Interviewer: What is the target, and where does the binder sit?

Designer: It is methylated-DNA--protein-cysteine methyltransferase, a DNA repair protein from Corynebacterium. The binder, a nanobody, sits on a patch of helices and loops that mixes charged and hydrophobic side chains. All structures and outcomes here are computed, without experimental confirmation.

Interviewer: The target sequence is: MTPSFSGHAGAAPAVEELVALIPAGNVTTYGEVATVVGTGARYVGTVMRQSSGLPWWRVVRANGASHDADRARAHWQAEGIAFRGGRADLKRCGLDREDLRHLLAGQA

The starting nanobody, numbered sequentially rather than by an antibody scheme, is: QVQLQESGGGLVQPGGSLRLSCAASGFTVNDYKMSWVRQAPGEGREWVSRILPGIDIAYYADSVKGRFTIARDNVKNTLYLLMDSLKSDDTAVYYCARVIYDAGSRDVYTYWGQGTQVTVSS

This is the structural model for those sequences.
């Protein structure tokens, strides 16, 4: 069954809550966030592009690219996030779905 | 070249305590997700604990939560596992491991030490 837009829009608070928990110096992908929340990766990207006050630079594409590479690099540098060629180094500082689930569980 | 060397295991009575050490060379421990994993005789490997890079956020398997603490000493480039209230079920070879993100699968452990034996018996 294909998710609807209203289903995705209903997921925005959950996406925002999870993303707010990502610690400095760490990154994850739209796909991992989407998997944990139960929504689509493209929708997570939309939430990141439209967010205010969220650490959007800690959420990247599967290849490590940010939607705003220039602004992301400044944040990555400040937080010690490894990057190369404008792409965050997911192998080094990437959080997978199990890491994210544990971060959420720590909120309970 | 990357090396991990575990130490600090031994024979201990139930209720006892041990501190395991994992000395790392060839990389900086604080830059990577690090885990403790154990293997009891005749069993598969069981994840025990993980610590996130760059921050003291850690989490544990339910079987050890509240009894074990993972910690890092960035000066010595060493990972620790502090084990309290040990039980016979904790008997295993303990390994430290460096973890790599792999979005397409479960955790990938790229480097392991030789392990250190912990035996809990009366």
């Amino acid at each position: 069954m294909t998710p609807s837009f209203s289903g995705h829009a209903g997921a925005a608070p959950a996406v925002e809550e999870l993303v707010a928990l990502i610690p400095a110096g760490n990154v994850t992908t739209y796909g991992e966030v989407a998997t944990v929340v139960g929504t689509g990766a493209r929708y997570v990207g939309t939430v990141m592009r439209q967010s205010s006050g969220l650490p959007w630079w800690r959420v990247v594409r599967a290849n490590g690219a940010s939607h705003d590479a220039d602004r992301a690099r400044a944040h990555w540098q400040a937080e010690g996030i490894a990057f190369r060629g404008g792409r965050a180094d997911l192998k080094r500082c990437g959080l997978d779905r199990e890491d994210l689930r544990h971060l959420l569980a720590g909120q309970a | 070249q990357v090396q991990l060397q575990e130490s600090g295991g031994g024979l201990v009575q139930p209720g006892g305590s041990l501190r395991l050490s994992c000395a790392a060379s060839g990389f900086t421990v604080n830059d990577y997700k690090m885990s403790w994993v154990r293997q009891a005789p005749g069993e598969g490997r069981e994840w025990v604990s993980r610590i996130l890079p760059g921050i003291d956020i850690a989490y544990y398997a339910d079987s050890v939560k509240g009894r074990f603490t993972i910690a890092r000493d960035n000066v010595k480039n060493t990972l620790y596992l502090l084990m309290d209230s040990l039980k016979s079920d904790d008997t295993a070879v303990y390994y430290c491991a460096r973890v790599i993100y792999d979005a397409g699968s479960r955790d990938v452990y790229t480097y392991w030490g030789q392990g250190t034996q912990v035996t809990v018996s009366s």

Does mutating the binder's alanine 103 to serine, in CDR3, tighten or loosen the complex?

Designer: Neither; the modelled complex is about as tight. Ala103 only grazes the target's Glu32, and serine finds no lasting partner. The binder's Trp47 gains contact with target His102, but the starting design remains our reference, the best so far.

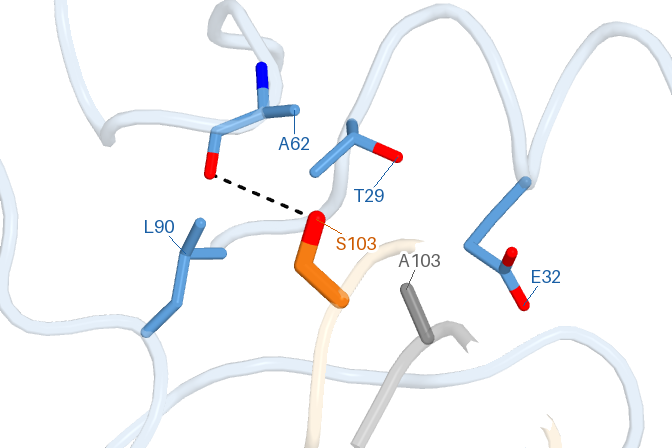
Alanine 103 to serine, with the old side chain gray, the new one orange, and target residues Thr29, Glu32, Ala62 and Leu90 blue. Only one of the repeated predictions is pictured each time, with dashes for its possible hydrogen bonds; the text goes by what most predictions agree on, which may be fewer bonds.

Interviewer: How would binding shift with isoleucine 100 to leucine, also in CDR3?

Designer: It would probably not shift. Both side chains rest against the target's Lys91, and their matching size and hydrophobicity seem to make them interchangeable. The reference keeps isoleucine.

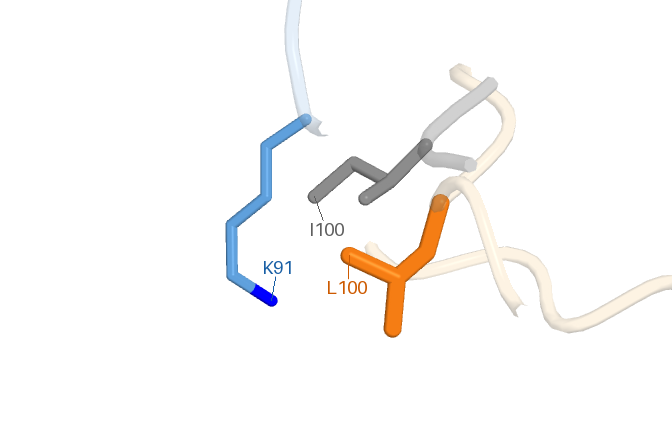
Isoleucine 100 to leucine, beside target Lys91.

Interviewer: What is the expected affinity change for threonine 110 to aspartate?

Designer: A large increase. Yet neither residue at this CDR3 position makes steady contact with the target, so the contacts do not explain the gain. This variant becomes the reference.

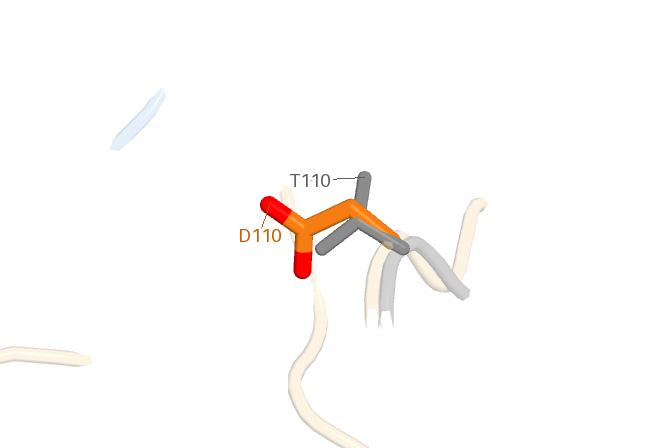
Threonine 110 to aspartate, with no target residue close enough to show.

Interviewer: With aspartate 31 to leucine and lysine 33 to histidine, both in CDR1, does the variant bind more tightly or more loosely?

Designer: Far more loosely, by prediction. In the reference, Asp31 just brushes target Arg92, while Lys33 hydrogen-bonds to the backbone of target Gly94 and forms a salt bridge with target Asp99. The variant cannot be placed reliably, so its contacts are unknown. A shorter, mostly neutral histidine may be a poor substitute for lysine, but either mutation could contribute.

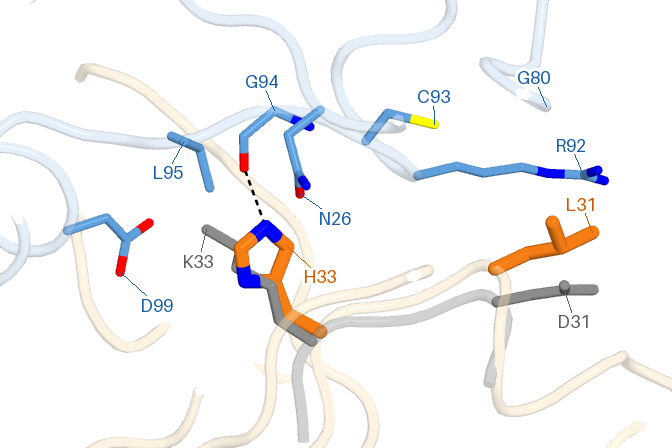
Aspartate 31 to leucine and lysine 33 to histidine, with target residues including Arg92, Gly94 and Asp99.

Interviewer: Weaker or stronger: the binder with arginine 50 to leucine and tyrosine 59 to histidine, in CDR2?

Designer: Weaker, in the prediction. Both original residues engage the target's Asp99, Arg50 through a salt bridge and Tyr59 through a hydrogen bond and packing. Leu50 hardly reaches it, and His59 keeps only the packing against target His102. The acid loses partners, which plausibly explains the combined cost.

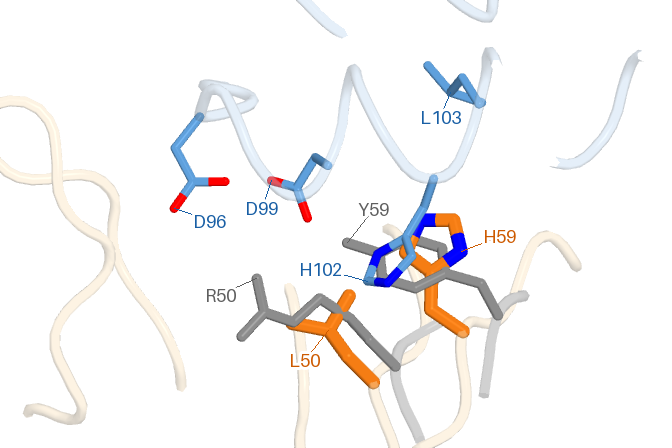
Arginine 50 to leucine and tyrosine 59 to histidine, near target Asp96, Asp99, His102 and Leu103.

Interviewer: Would arginine 50 to asparagine, on its own, help or hurt the interaction?

Designer: It is predicted to hurt. Short, neutral asparagine trades the salt bridge to target Asp99 for a glancing touch. Nearby, the binder's Lys33 loses its bond to target Gly94 and pairs with target Asp96, while binder Leu52 and Ile57 gain packing. These adjustments apparently cannot replace arginine's reach and charge.

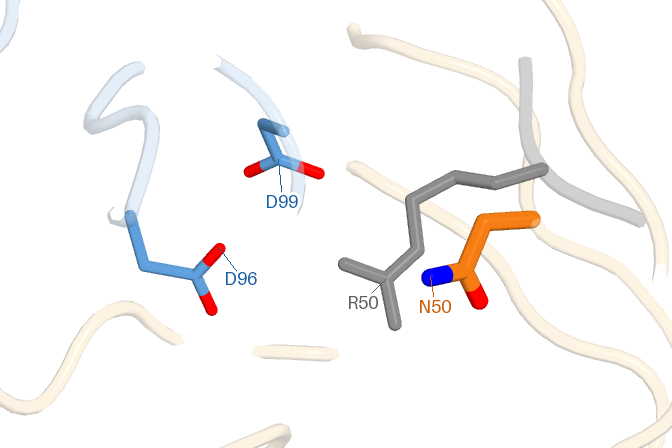
Arginine 50 to asparagine, with target Asp96 and Asp99.

Interviewer: Do tyrosine 32 to glutamine in CDR1 and isoleucine 100 to tryptophan in CDR3 together tighten or loosen the complex?

Designer: They loosen the modelled complex greatly. Gln32 still lies against target Arg92, as tyrosine does, and Trp100 presses on target Lys91, which isoleucine only skims in this reference. The contacts offer no clear explanation, and the two effects cannot be separated.

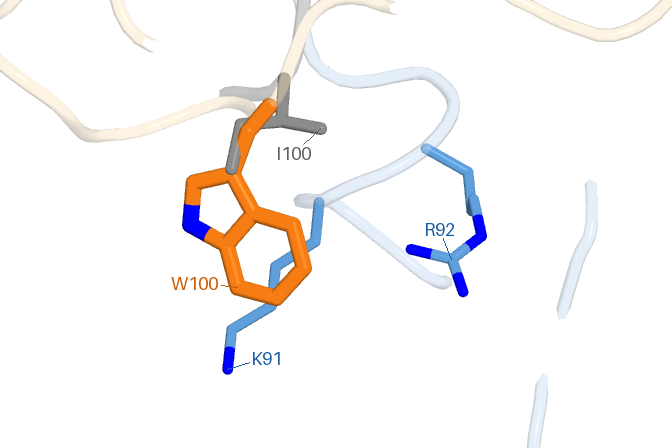
Isoleucine 100 to tryptophan, beside target Lys91 and Arg92.

Interviewer: How would binding shift if the binder took on isoleucine 55 to threonine and glycine 104 to threonine?

Designer: It would probably strengthen. In CDR2, Thr55 keeps isoleucine's contact with target Pro23. In CDR3, Gly104 lightly touches target Glu32 and Arg97, whereas Thr104 has no consistent partner. No new contact accounts for the gain, and neither mutation can take sole credit. Both join Asp110 in the new reference.

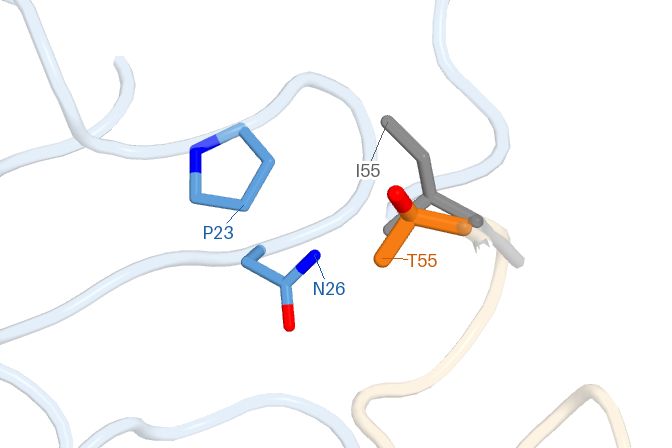
Isoleucine 55 to threonine, near target Pro23 and Asn26.

Interviewer: What affinity change is expected for lysine 33 to proline?

Designer: A large decrease. Proline has no charged amine to offer the target's Gly94 backbone or Asp99, and merely grazes its Arg92. Losing those bonds is the likely cause, though proline may also distort CDR1. Elsewhere, binder Arg106 gains a salt bridge to target Asp96, and binder Asp107 no longer crowds that acid, but this does not rescue the variant.

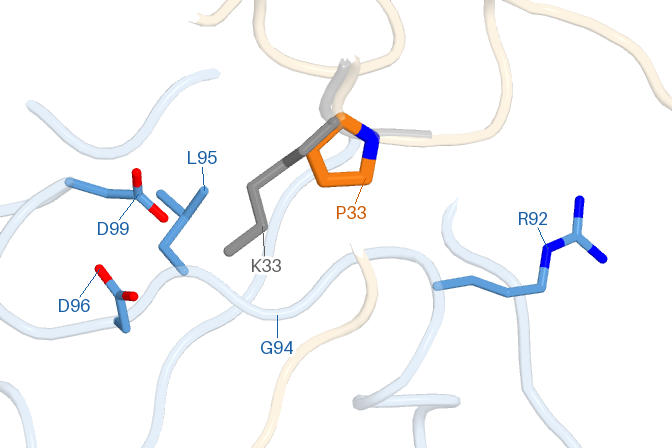
Lysine 33 to proline, with target residues including Arg92, Gly94, Asp96 and Asp99.

Interviewer: Does the variant with lysine 33 to arginine and leucine 52 to serine bind more tightly or more loosely than the reference?

Designer: Much more loosely, as modelled. Arg33 preserves lysine's bonds, Ser52 hydrogen-bonds to target Asp99, and binder Arg50 adds salt bridges to target Asp96 and Glu98. However, Leu52's packing against target Leu95 disappears. Further along CDR2, Pro53 loses its packing with target Asn26, and Thr55 and Ile57 come off target Pro23. Extra polar bonds seem not to repay that lost fit, although neither mutation is isolated.

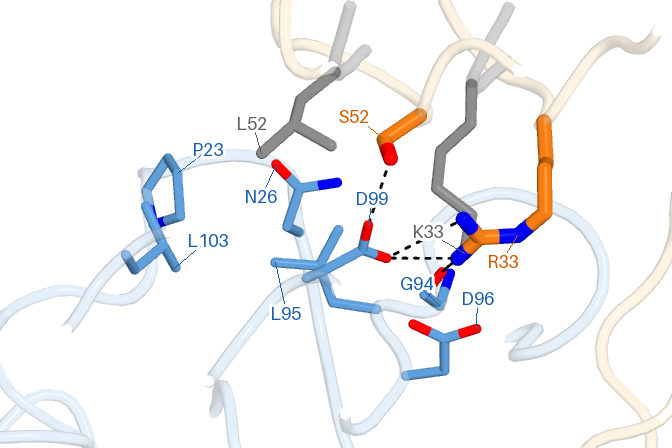
Lysine 33 to arginine and leucine 52 to serine, with target residues including Pro23, Asn26, Gly94, Leu95 and Asp99.

Interviewer: Weaker or stronger: tyrosine 101 to glutamate, in CDR3?

Designer: Predicted binding is far weaker. Tyr101 nestles among the target's Glu32, Leu90, Lys91, Gly94, Leu95 and Asp96, with a hydrogen bond to Glu32 and a backbone-to-backbone bond with Lys91. Glutamate keeps the backbone bond and some packing, but loses Glu32 and the leucines. It also brings negative charge close to target Asp96 and Asp99, so repulsion probably compounds the loss of the ring.

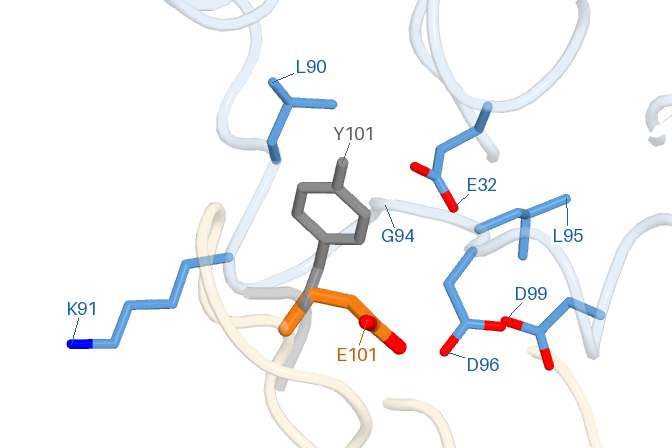
Tyrosine 101 to glutamate, among target residues including Glu32, Leu90, Leu95, Asp96 and Asp99.

Interviewer: Would aspartate 31 to glutamine help or hurt?

Designer: Neither, really, in the prediction. In this reference, Asp31 leans on target Arg92 and forms a salt bridge with it, while glutamine makes only faint contact. That bridge therefore appears dispensable, perhaps because water competes well for both charges. The reference is unchanged.

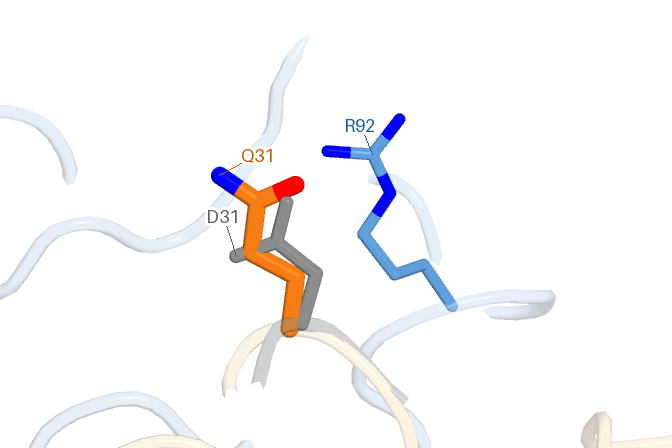
Aspartate 31 to glutamine, beside target Arg92.

Interviewer: Does proline 53 to arginine, in CDR2, tighten or loosen the complex?

Designer: It tightens the modelled complex. Proline rests against target Asn26 and makes a backbone hydrogen bond to it. Arginine keeps that bond, adds hydrogen bonds to the target backbone at Gly25 and Gly80, and lies against target Arg92 and Cys93. These gains apparently outweigh both the like charge of Arg92 and the loss of its salt bridge with binder Asp31. Arg53 enters the reference.

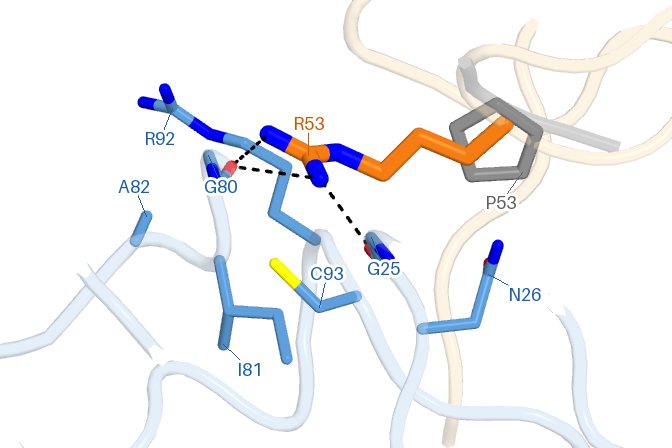
Proline 53 to arginine, with target residues including Gly25, Asn26, Gly80, Arg92 and Cys93.

Interviewer: How would binding shift on taking that arginine 53 to asparagine?

Designer: It would likely weaken. Asparagine retains the bonds to target Gly25 and Asn26 but loses the contacts with Gly80, Arg92 and Cys93, which suggests that length matters. Binder Asp31 recovers its salt bridge, seemingly without making up the difference, and binder Ile57 loses its packing with target Leu103. Arginine stays.

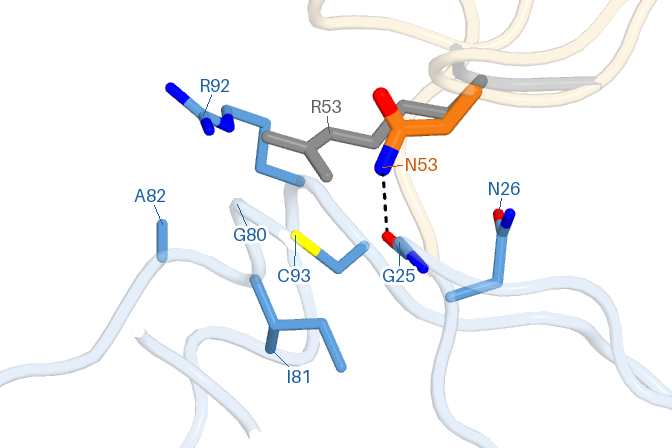
Arginine 53 to asparagine, with target residues including Gly25, Asn26, Gly80 and Arg92.

Interviewer: What is the expected affinity change for threonine 55 to alanine together with tyrosine 59 to arginine?

Designer: A decrease. Ala55 gives up threonine's contact with target Pro23. Arg59 lies against target Glu98 and His102 but, despite its positive charge, lacks tyrosine's hydrogen bond and packing with Asp99. Binder Ala58 gains a backbone hydrogen bond to target His102, apparently too little to compensate. Either loss could be responsible.

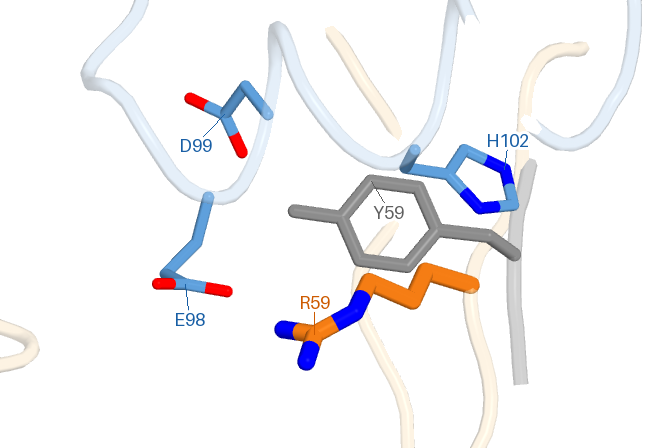
Tyrosine 59 to arginine, near target Glu98, Asp99 and His102.

Interviewer: With alanine 103 to phenylalanine, is binding tighter or looser than in the reference?

Designer: Neither; it is predicted to bind about as well. Alanine skims target Glu32 and Arg97, and the larger ring finds no stable contact. Binder Asp107 gains packing and a backbone hydrogen bond with target Asp96, but approaches the like charge of Asp99. Binder Tyr101 loses its hydrogen bond to target Glu32. These shifts may be minor or may cancel, and the reference keeps alanine.

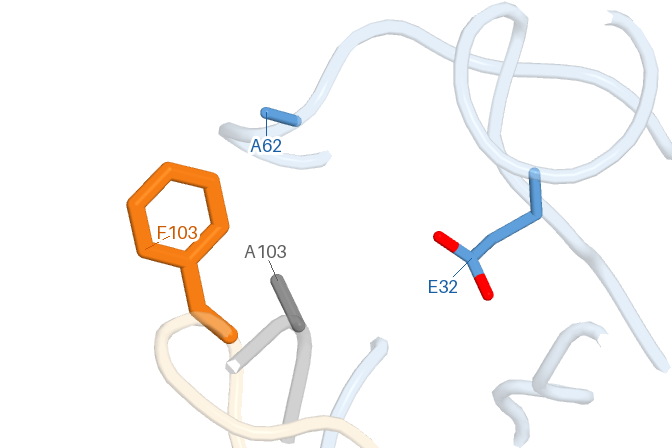
Alanine 103 to phenylalanine, with target Glu32 and Ala62.

Interviewer: Which design is best overall?

Designer: The one combining threonine 110 to aspartate, isoleucine 55 to threonine, glycine 104 to threonine and proline 53 to arginine. Its predicted binding is far better than the starting design's, and its interface is modelled with confidence.

Its sequence is: QVQLQESGGGLVQPGGSLRLSCAASGFTVNDYKMSWVRQAPGEGREWVSRILRGTDIAYYADSVKGRFTIARDNVKNTLYLLMDSLKSDDTAVYYCARVIYDATSRDVYDYWGQGTQVTVSS

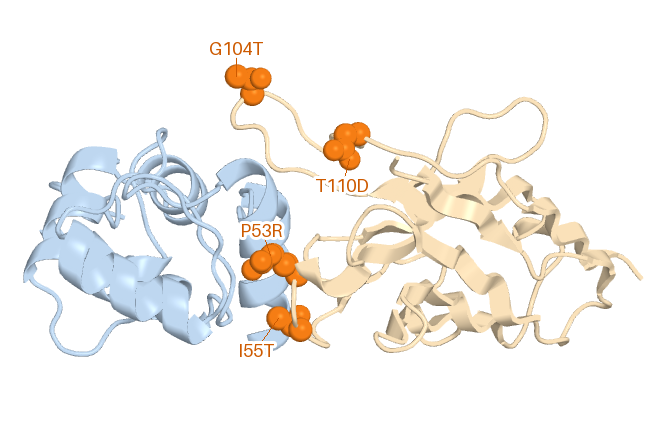
The whole final complex, with the target pale blue, the binder pale orange, and side chains that differ from the start as orange spheres.

Interviewer: So what does this target want from a binder?

Designer: The predictions favor surrounding the target's Asp99 with long, positive side chains and a hydrogen-bond donor, here the binder's Lys33, Arg50 and Tyr59. They favor tyrosine at binder position 101, with its ring against target Leu90 and Leu95, and arginine at 53, long enough to reach the target backbone at both Gly25 and Gly80. Close packing by binder Leu52, Thr55 and Ile57 across target Pro23, Leu95 and Leu103 also seems valuable, though that evidence, like the case for Tyr59, comes from paired mutations.

Aspartate is favored at binder position 110 for reasons the contacts do not reveal. There is room for glutamine at 31, leucine at 100, and serine or phenylalanine at 103. The predictions argue against proline at 33, a short neutral residue at 50, glutamate at 101 beside the target's acids, and glutamine at 32 combined with tryptophan at 100. They also caution against giving up CDR2 packing for extra polar bonds.